# Designing a Minibinder for a Thioredoxin Domain-Containing Protein

The target is a thioredoxin domain-containing protein, possibly just one domain of it.

Target sequence: MREFEQLMSVESANEFIGHHRLAFLYISMTGCSVCHALQPQVQRLLTKYPDIQLATINAEEVPAVAGSFSVFTAPVLLLYVEGKEYIREARIVHLDLLDEKIRKIYDLVTGQSPEGE

Starting binder sequence: NMKEKIKKTIRSMMKTIKKFKRLQKKHRKELQEVEENEESEEDEERIEELKDIIAFQVKMEKMTIKLMRRAIKKLKEYGDDDNIDEYEGFLN

This is the structural model for those sequences.
């Protein structure tokens, strides 16, 4: 099971998003029980999508992330494709629906044939 | 230049603080309404959810204010600037 890269600044988060074709960013905070319980479930789900690069950033350690990524609750789950935001899920996350959204984007980006869908 | 980058950052922080204040007001109003009409276990769960959301927003607003104070202090190191009084007035 892949580990999330720990990002320590807004600058590194932007570099992460810009350098990876498929970038998943998990935004959390230290005192968030929901965040800590959900993160391993998201990590397991993302094992199905090996081309998605994984990172996390703690909004308590990097408060500037709130304004930079429009984060006004926790957790926030973001999927970027070539630097553009395509998925945003916040606070209460239904993993089956998230998986469905990720699969559609992943299949399109990684070259799955329309005929083979 | 560095001075303009700091000013841009301060203005972004002001927008963020304003957004957190507005959201806190909205969620406190919703919390009061749910508490006044509490009848079910679902209502109790919503009360806890709103409290958690408000707590997050209060904490992040306070941290953003601290960052803005640091940015204003850094701007002052570049000399006097007409905008400093505006920025400090925003923070009260």
């Amino acid at each position: 099971m892949r580990e999330f890269e720990q990002l320590m600044s807004v600058e590194s988060a932007n570099e992460f998003i810009g350098h990876h074709r498929l970038a998943f960013l998990y935004i959390s905070m230290t005192g968030c029980s929901v965040c800590h319980a959900l993160q391993p479930q998201v990590q397991r789900l993302l094992t199905k999508y090996p081309d998605i690069q994984l990172a996390t950033i703690n909004a308590e350690e990097v408060p500037a992330v709130a304004g930079s990524f429009s984060v006004f609750t926790a957790p926030v789950l973001l999927l970027y494709v070539e630097g553009k935001e395509y998925i945003r899920e916040a606070r209460i996350v239904h993993l089956d629906l998230l998986d469905e959204k990720i699969r559609k984007i992943y299949d399109l980006v990684t070259g799955q044939s329309p005929e083979g869908e | 230049n560095m001075k303009e980058k700091i000013k841009k950052t301060i203005r972004s922080m002001m927008k963020t603080i304003k957004k957190f204040k507005r959201l806190q007001k909205k969620h406190r109003k919703e919390l009061q309404e749910v508490e006044e009409n509490e009848e079910s276990e679902e209502d109790e769960e919503r009360i806890e959810e709103l409290k958690d959301i408000i707590a997050f927003q209060v904490k992040m607003e306070k941290m953003t204010i601290k960052l803005m104070r640091r940015a204003i202090k850094k701007l002052k190191e570049y000399g006097d600037d007409d905008n400093i009084d505006e920025y400090e007035g925003f923070l009260n």

All structures and binding outcomes described here are computed predictions, and none has been measured.

## The Pro63 patch of the target

Design 1 makes the mutation L67M in the binder's second helix and scores about the same as the starting design. Binder Leu67 rests against target Pro63, and methionine keeps that contact while also reaching target Ala64. Either hydrophobic side chain seems adequate for this small nonpolar surface, and the starting design remains the current lead.

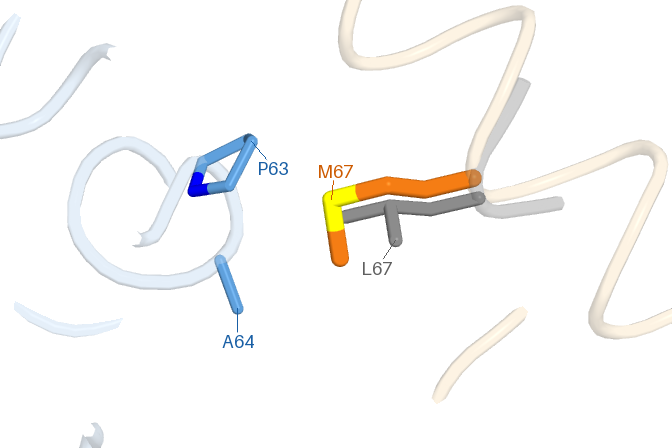
L67M is shown with the old side chain in gray, the new one in orange, and target Pro63 and Ala64 in blue. The close-ups each come from a single predicted structure, whose polar contacts are dashed; the text follows the consensus of the predictions, so the two can differ.

Design 2, M60W+M63V, has lower predicted affinity than the current lead and is set aside. In the second helix, binder Met60 lies against target Ala59 and Pro63, and binder Met63 against target Glu60 and Pro63. The variant has no reliable pose. A rigid indole may fit poorly, or the short, branched valine may lose reach and weaken the helix, but the two effects cannot be separated.

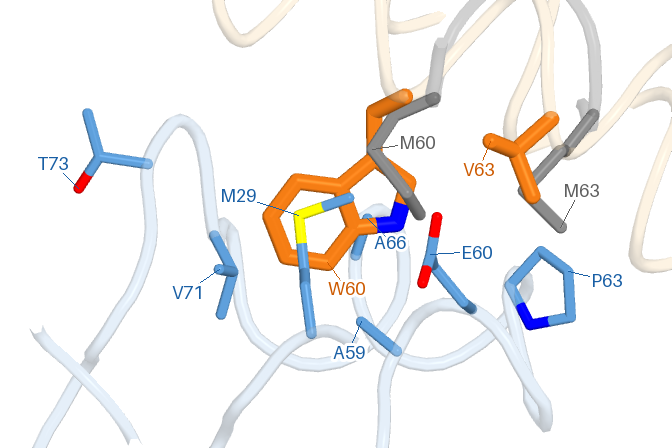
M60W+M63V is shown among target Met29, Ala59, Glu60, Pro63 and nearby residues.

## Around target Arg91 and Phe72

Design 3 introduces E49D, and predicted affinity increases greatly. Binder Glu49, in the second helix, only grazes target Arg91 and Ile92, whereas Asp49 forms a salt bridge with Arg91, which already pairs with binder Asp52. The charge is unchanged, so the likely explanation is geometry: one methylene fewer places the carboxylate better and leaves less flexibility to lose on binding. This design becomes the current lead.

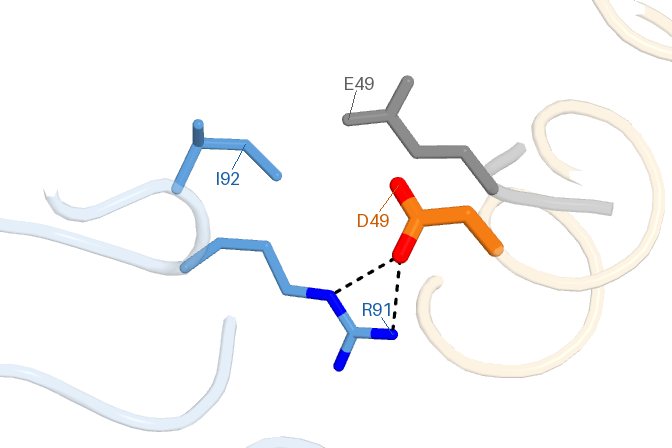
E49D is shown beside target Arg91 and Ile92.

Design 4 adds K19Y+I53L and scores far below the current lead. Binder Lys19, in the first helix, lies against target Phe72, and binder Ile53, in the second, against target Arg91. The variant cannot be placed on the target with confidence. A tyrosine ring might crowd Phe72, or leucine's different branching might disturb the packing at Arg91. Neither mutation is kept.

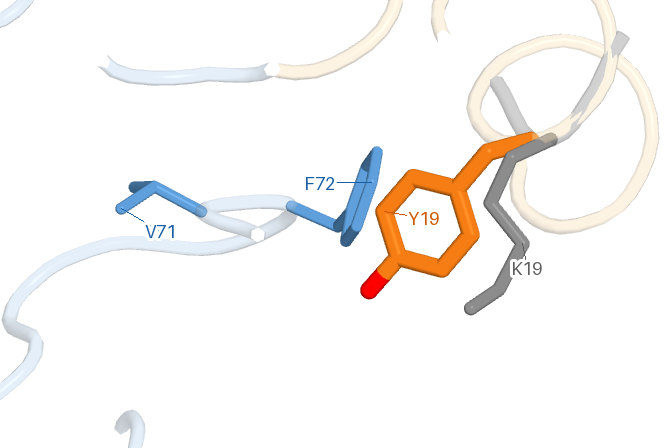
K19Y is shown near target Val71 and Phe72, with the variant laid onto the earlier design's pose.

With F20M in design 5, predicted affinity decreases sharply. Binder Phe20 extends from the first helix to target Ala66 and Phe72, and with methionine there, no dependable pose emerges. Hydrophobicity alone is apparently insufficient, which suggests that the site favors a flat, rigid ring next to the target's own. Phe20 stays.

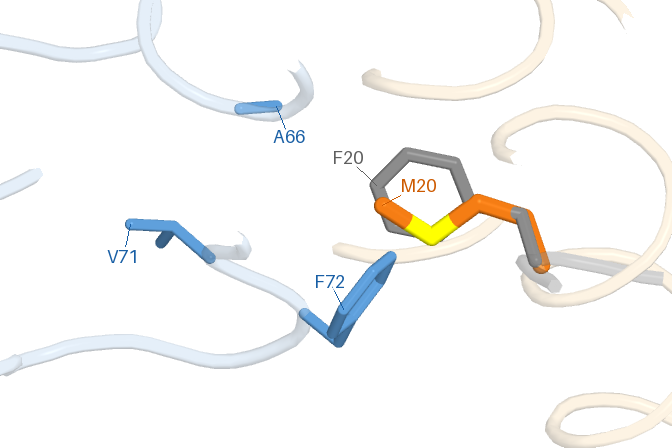
F20M is shown with target Ala66, Val71 and Phe72.

## The flanks of the interface and beyond

Design 6 carries M63L and scores above the current lead. Binder Leu63 touches target Glu60 and Pro63 just as methionine does, so no new partner explains the gain. Leucine favors helices and has fewer rotatable bonds, and it may offer a similar nonpolar surface in a more settled form. The current lead now contains E49D+M63L.

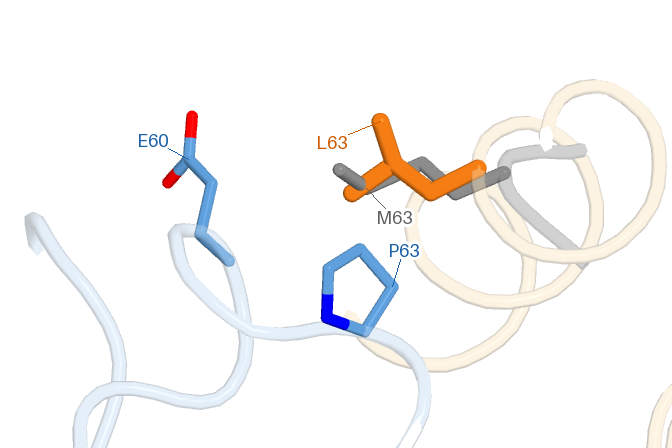
M63L is shown against target Glu60 and Pro63.

In design 7, D52E leaves predicted affinity essentially unchanged. Binder Glu52 preserves the salt bridge to target Arg91 and adds a hydrogen bond to target Ser33. The cost of ordering a longer side chain and displacing water may cancel the benefit of that bond. The current lead keeps Asp52.

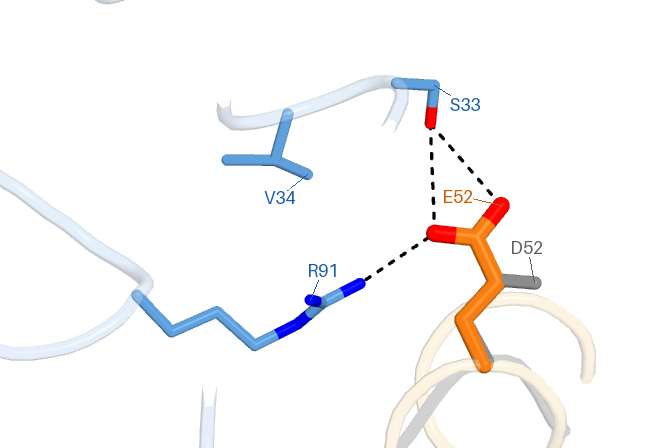
D52E is shown with target Ser33, Val34 and Arg91.

Design 8 combines T9K+M13H, and its predicted affinity is higher. Both positions are in the binder's first helix, and neither makes a persistent target contact before or after mutation, so the contacts do not explain the result. An indirect effect on the helix's stability or placement is possible, from either mutation or both. The pair joins E49D+M63L in the current lead.

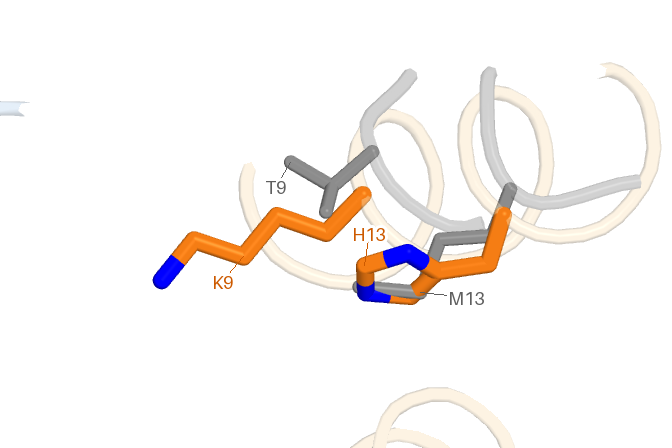
T9K+M13H is shown with no target residue close enough to be drawn.

## Between target Ala66 and Phe72

Design 9, F20R+I53L, scores far below the current lead and is discarded. It replaces the binder ring that meets target Ala66 and Phe72, along with the isoleucine beside target Arg91, and yields no trustworthy pose. A charged arginine on a nonpolar patch is a plausible cause, although I53L is never tested alone and may contribute.

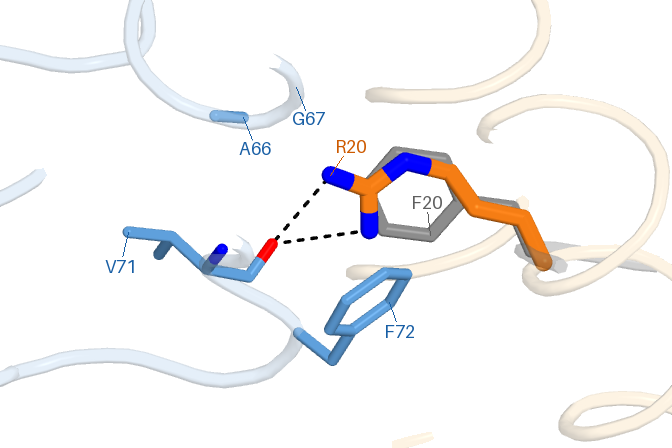
F20R is shown near target Ala66, Gly67, Val71 and Phe72.

Design 10 makes the single mutation F20S, and predicted affinity is much lower. Again the binder has no well-defined position on the target. Small, polar serine probably leaves bare the surface of target Ala66 and Phe72 that phenylalanine covers, and it is also a poorer helix former. The current lead is unchanged.

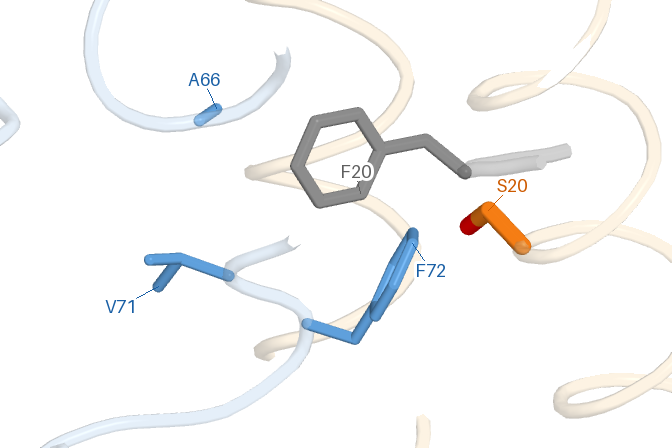
F20S is shown facing target Ala66, Val71 and Phe72.

## From target Met29 across to Arg91

For design 11, K59R+M60L, predicted affinity decreases. Binder Lys59, in the second helix, lies along target Met29 and Glu60 and forms a salt bridge with the latter. Arginine keeps the bridge and donates a hydrogen bond to the backbone of target Thr30, but gives up the packing. Binder Met60 by now touches target Met29, Ala59 and Pro63, while the shorter leucine misses Pro63. Lost packing at either position may outweigh the new bond, and both mutations are dropped.

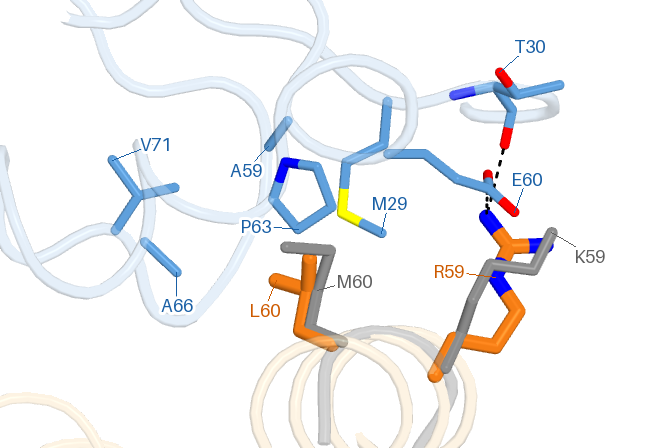
K59R+M60L is shown among target Met29, Thr30, Ala59, Glu60, Pro63 and nearby residues.

Design 12 pairs D49Y+M60W and scores far below the current lead, which it does not replace. Binder Tyr49 leans on target Arg91 but cannot supply the salt bridge. Binder Trp60 retains methionine's partners, adds target Val65, Ala66, Val71, Phe72 and Thr73, and hydrogen bonds to the backbone of target Pro63.

Contacts also shift elsewhere. Binder Phe56 gains target Cys32 but loses Phe72, binder Thr16 leaves target Ala66, and binder Ile53 leaves target Arg91. The indole may be making room by displacing its neighbors, although the missing salt bridge could also account for the decrease. More contacts at one position need not make a better interface.

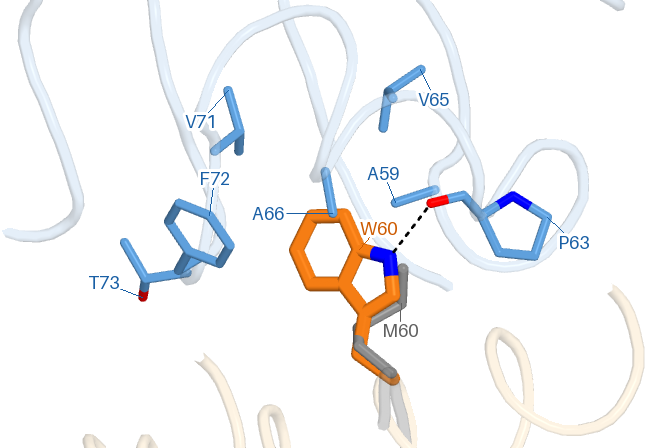
M60W is shown with target Ala59, Pro63, Val65, Ala66, Val71, Phe72 and Thr73.

F20Y+D49S, in design 13, brings a large decrease in predicted affinity. Binder Tyr20 still meets target Ala66 and Phe72 and adds a hydrogen bond to the backbone of target Val71, while binder Ser49 loses the bridge to target Arg91 and finds no lasting partner. Binder Ile53 gains target Thr73 and binder Phe56 gains target Val71, but binder Thr16 loses target Ala66. Given design 3, the lost bridge is the likelier cause, though tyrosine may share responsibility. Neither mutation is carried forward.

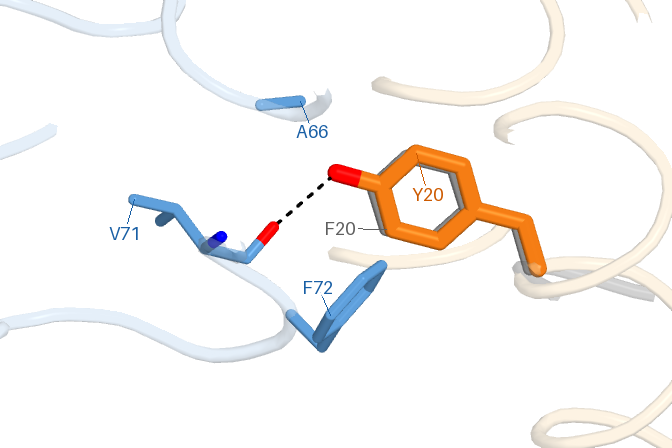
F20Y is shown beside target Ala66, Val71 and Phe72.

Design 14, I53V, scores about level with the current lead. Binder Val53 sits against target Arg91 as isoleucine does, suggesting that the extra carbon of isoleucine contributes little and that either beta-branched residue serves. Ile53 is retained.

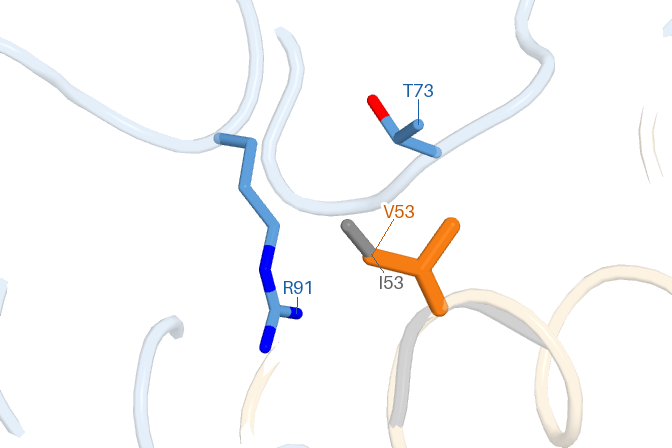
I53V is shown with target Thr73 and Arg91.

## Around target Glu60

Design 15 introduces K59H+L63H, and predicted affinity is far lower. In the current lead, binder Lys59 and Leu63 both contact target Glu60, with the lysine also against target Met29 and the leucine against target Pro63. The variant's pose is uncertain. Histidine is polar yet mostly uncharged at neutral pH, so it probably replaces neither the lysine's charge nor the leucine's nonpolar surface. The pair is rejected.

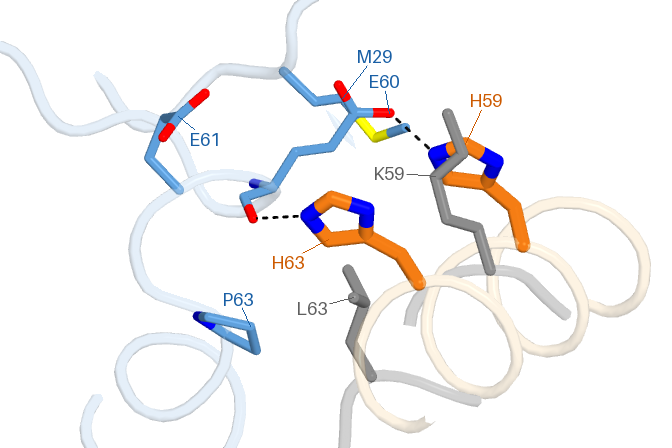
K59H+L63H is shown near target Met29, Glu60, Glu61 and Pro63.

With K59W alone, design 16 scores far below the current lead and gives no reliable complex. Tryptophan cannot form the salt bridge to target Glu60, and its bulk may not fit where the slender lysine chain passes target Met29. Binder Lys59 stays.

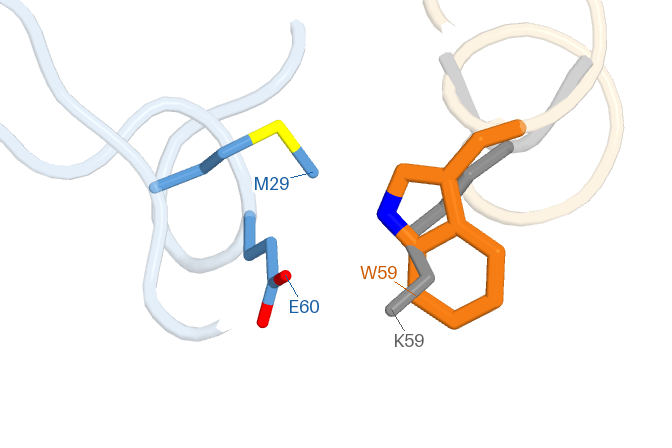
K59W is shown next to target Met29 and Glu60.

In design 17, L63N, predicted affinity decreases. Binder Asn63 still touches target Pro63 but no longer Glu60, and binder Met60 loses its contact with target Met29. A polar amide with a weaker preference for helices seems to support this packing less well than leucine, and the mutation is not kept.

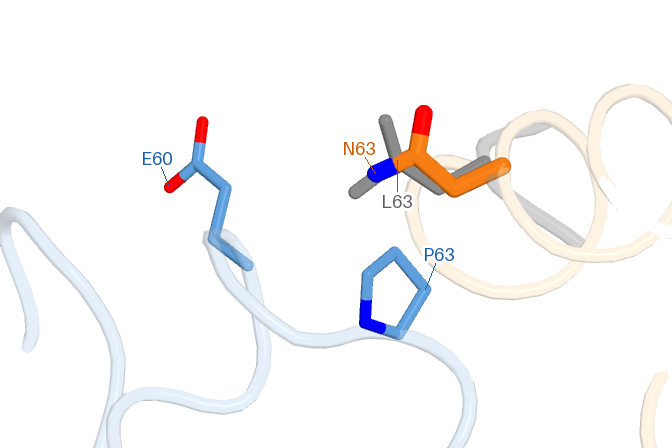
L63N is shown against target Glu60 and Pro63.

## The whole interface

The best design overall is design 8, which carries T9K+M13H+E49D+M63L. Its predicted affinity is far higher than that of the starting design, and its interface is modelled with confidence.

Final binder sequence: NMKEKIKKKIRSHMKTIKKFKRLQKKHRKELQEVEENEESEEDEERIEDLKDIIAFQVKMEKLTIKLMRRAIKKLKEYGDDDNIDEYEGFLN

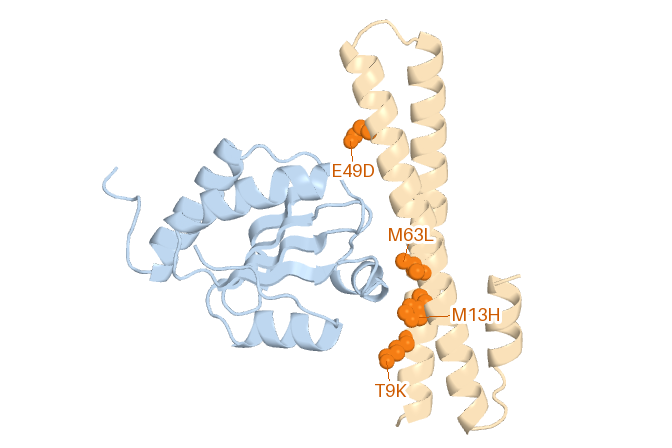
The final complex is shown with the target in pale blue, the binder in pale orange, and side chains that differ from the start as orange spheres.

The predictions favor a nonpolar center with complementary charges on either side. Binder Lys19, Phe20, Leu23 and Phe56 surround target Phe72, whose backbone forms a hydrogen bond with binder Gln57. Phe56 also spans target Met29, Thr73 and Ala74, and binder Thr16 covers target Ala66 and Gly67. Binder position 20 prefers phenylalanine to methionine or serine, while positions 16, 23, 56 and 57 are not tested by mutation. Around target Pro63, the favored binder side chains are medium-sized and hydrophobic: methionine at 60, leucine at 63, and leucine or methionine at 67.

On one side, target Arg91 is best matched by aspartate at binder position 49, supported by either acid at 52 and isoleucine or valine at 53. On the other, target Glu60 and Met29 are best served by binder Lys59, which offers both a charge and a slim chain for packing.

The predictions argue against removing the ring at binder position 20, putting tryptophan at 59, or making 63 polar. With less certainty, because the evidence comes from paired mutations, they also disfavor a neutral residue at 49, tryptophan at 60 and leucine at 53. On this target, they favor preserving the salt bridges and existing packing over trading them for additional contacts.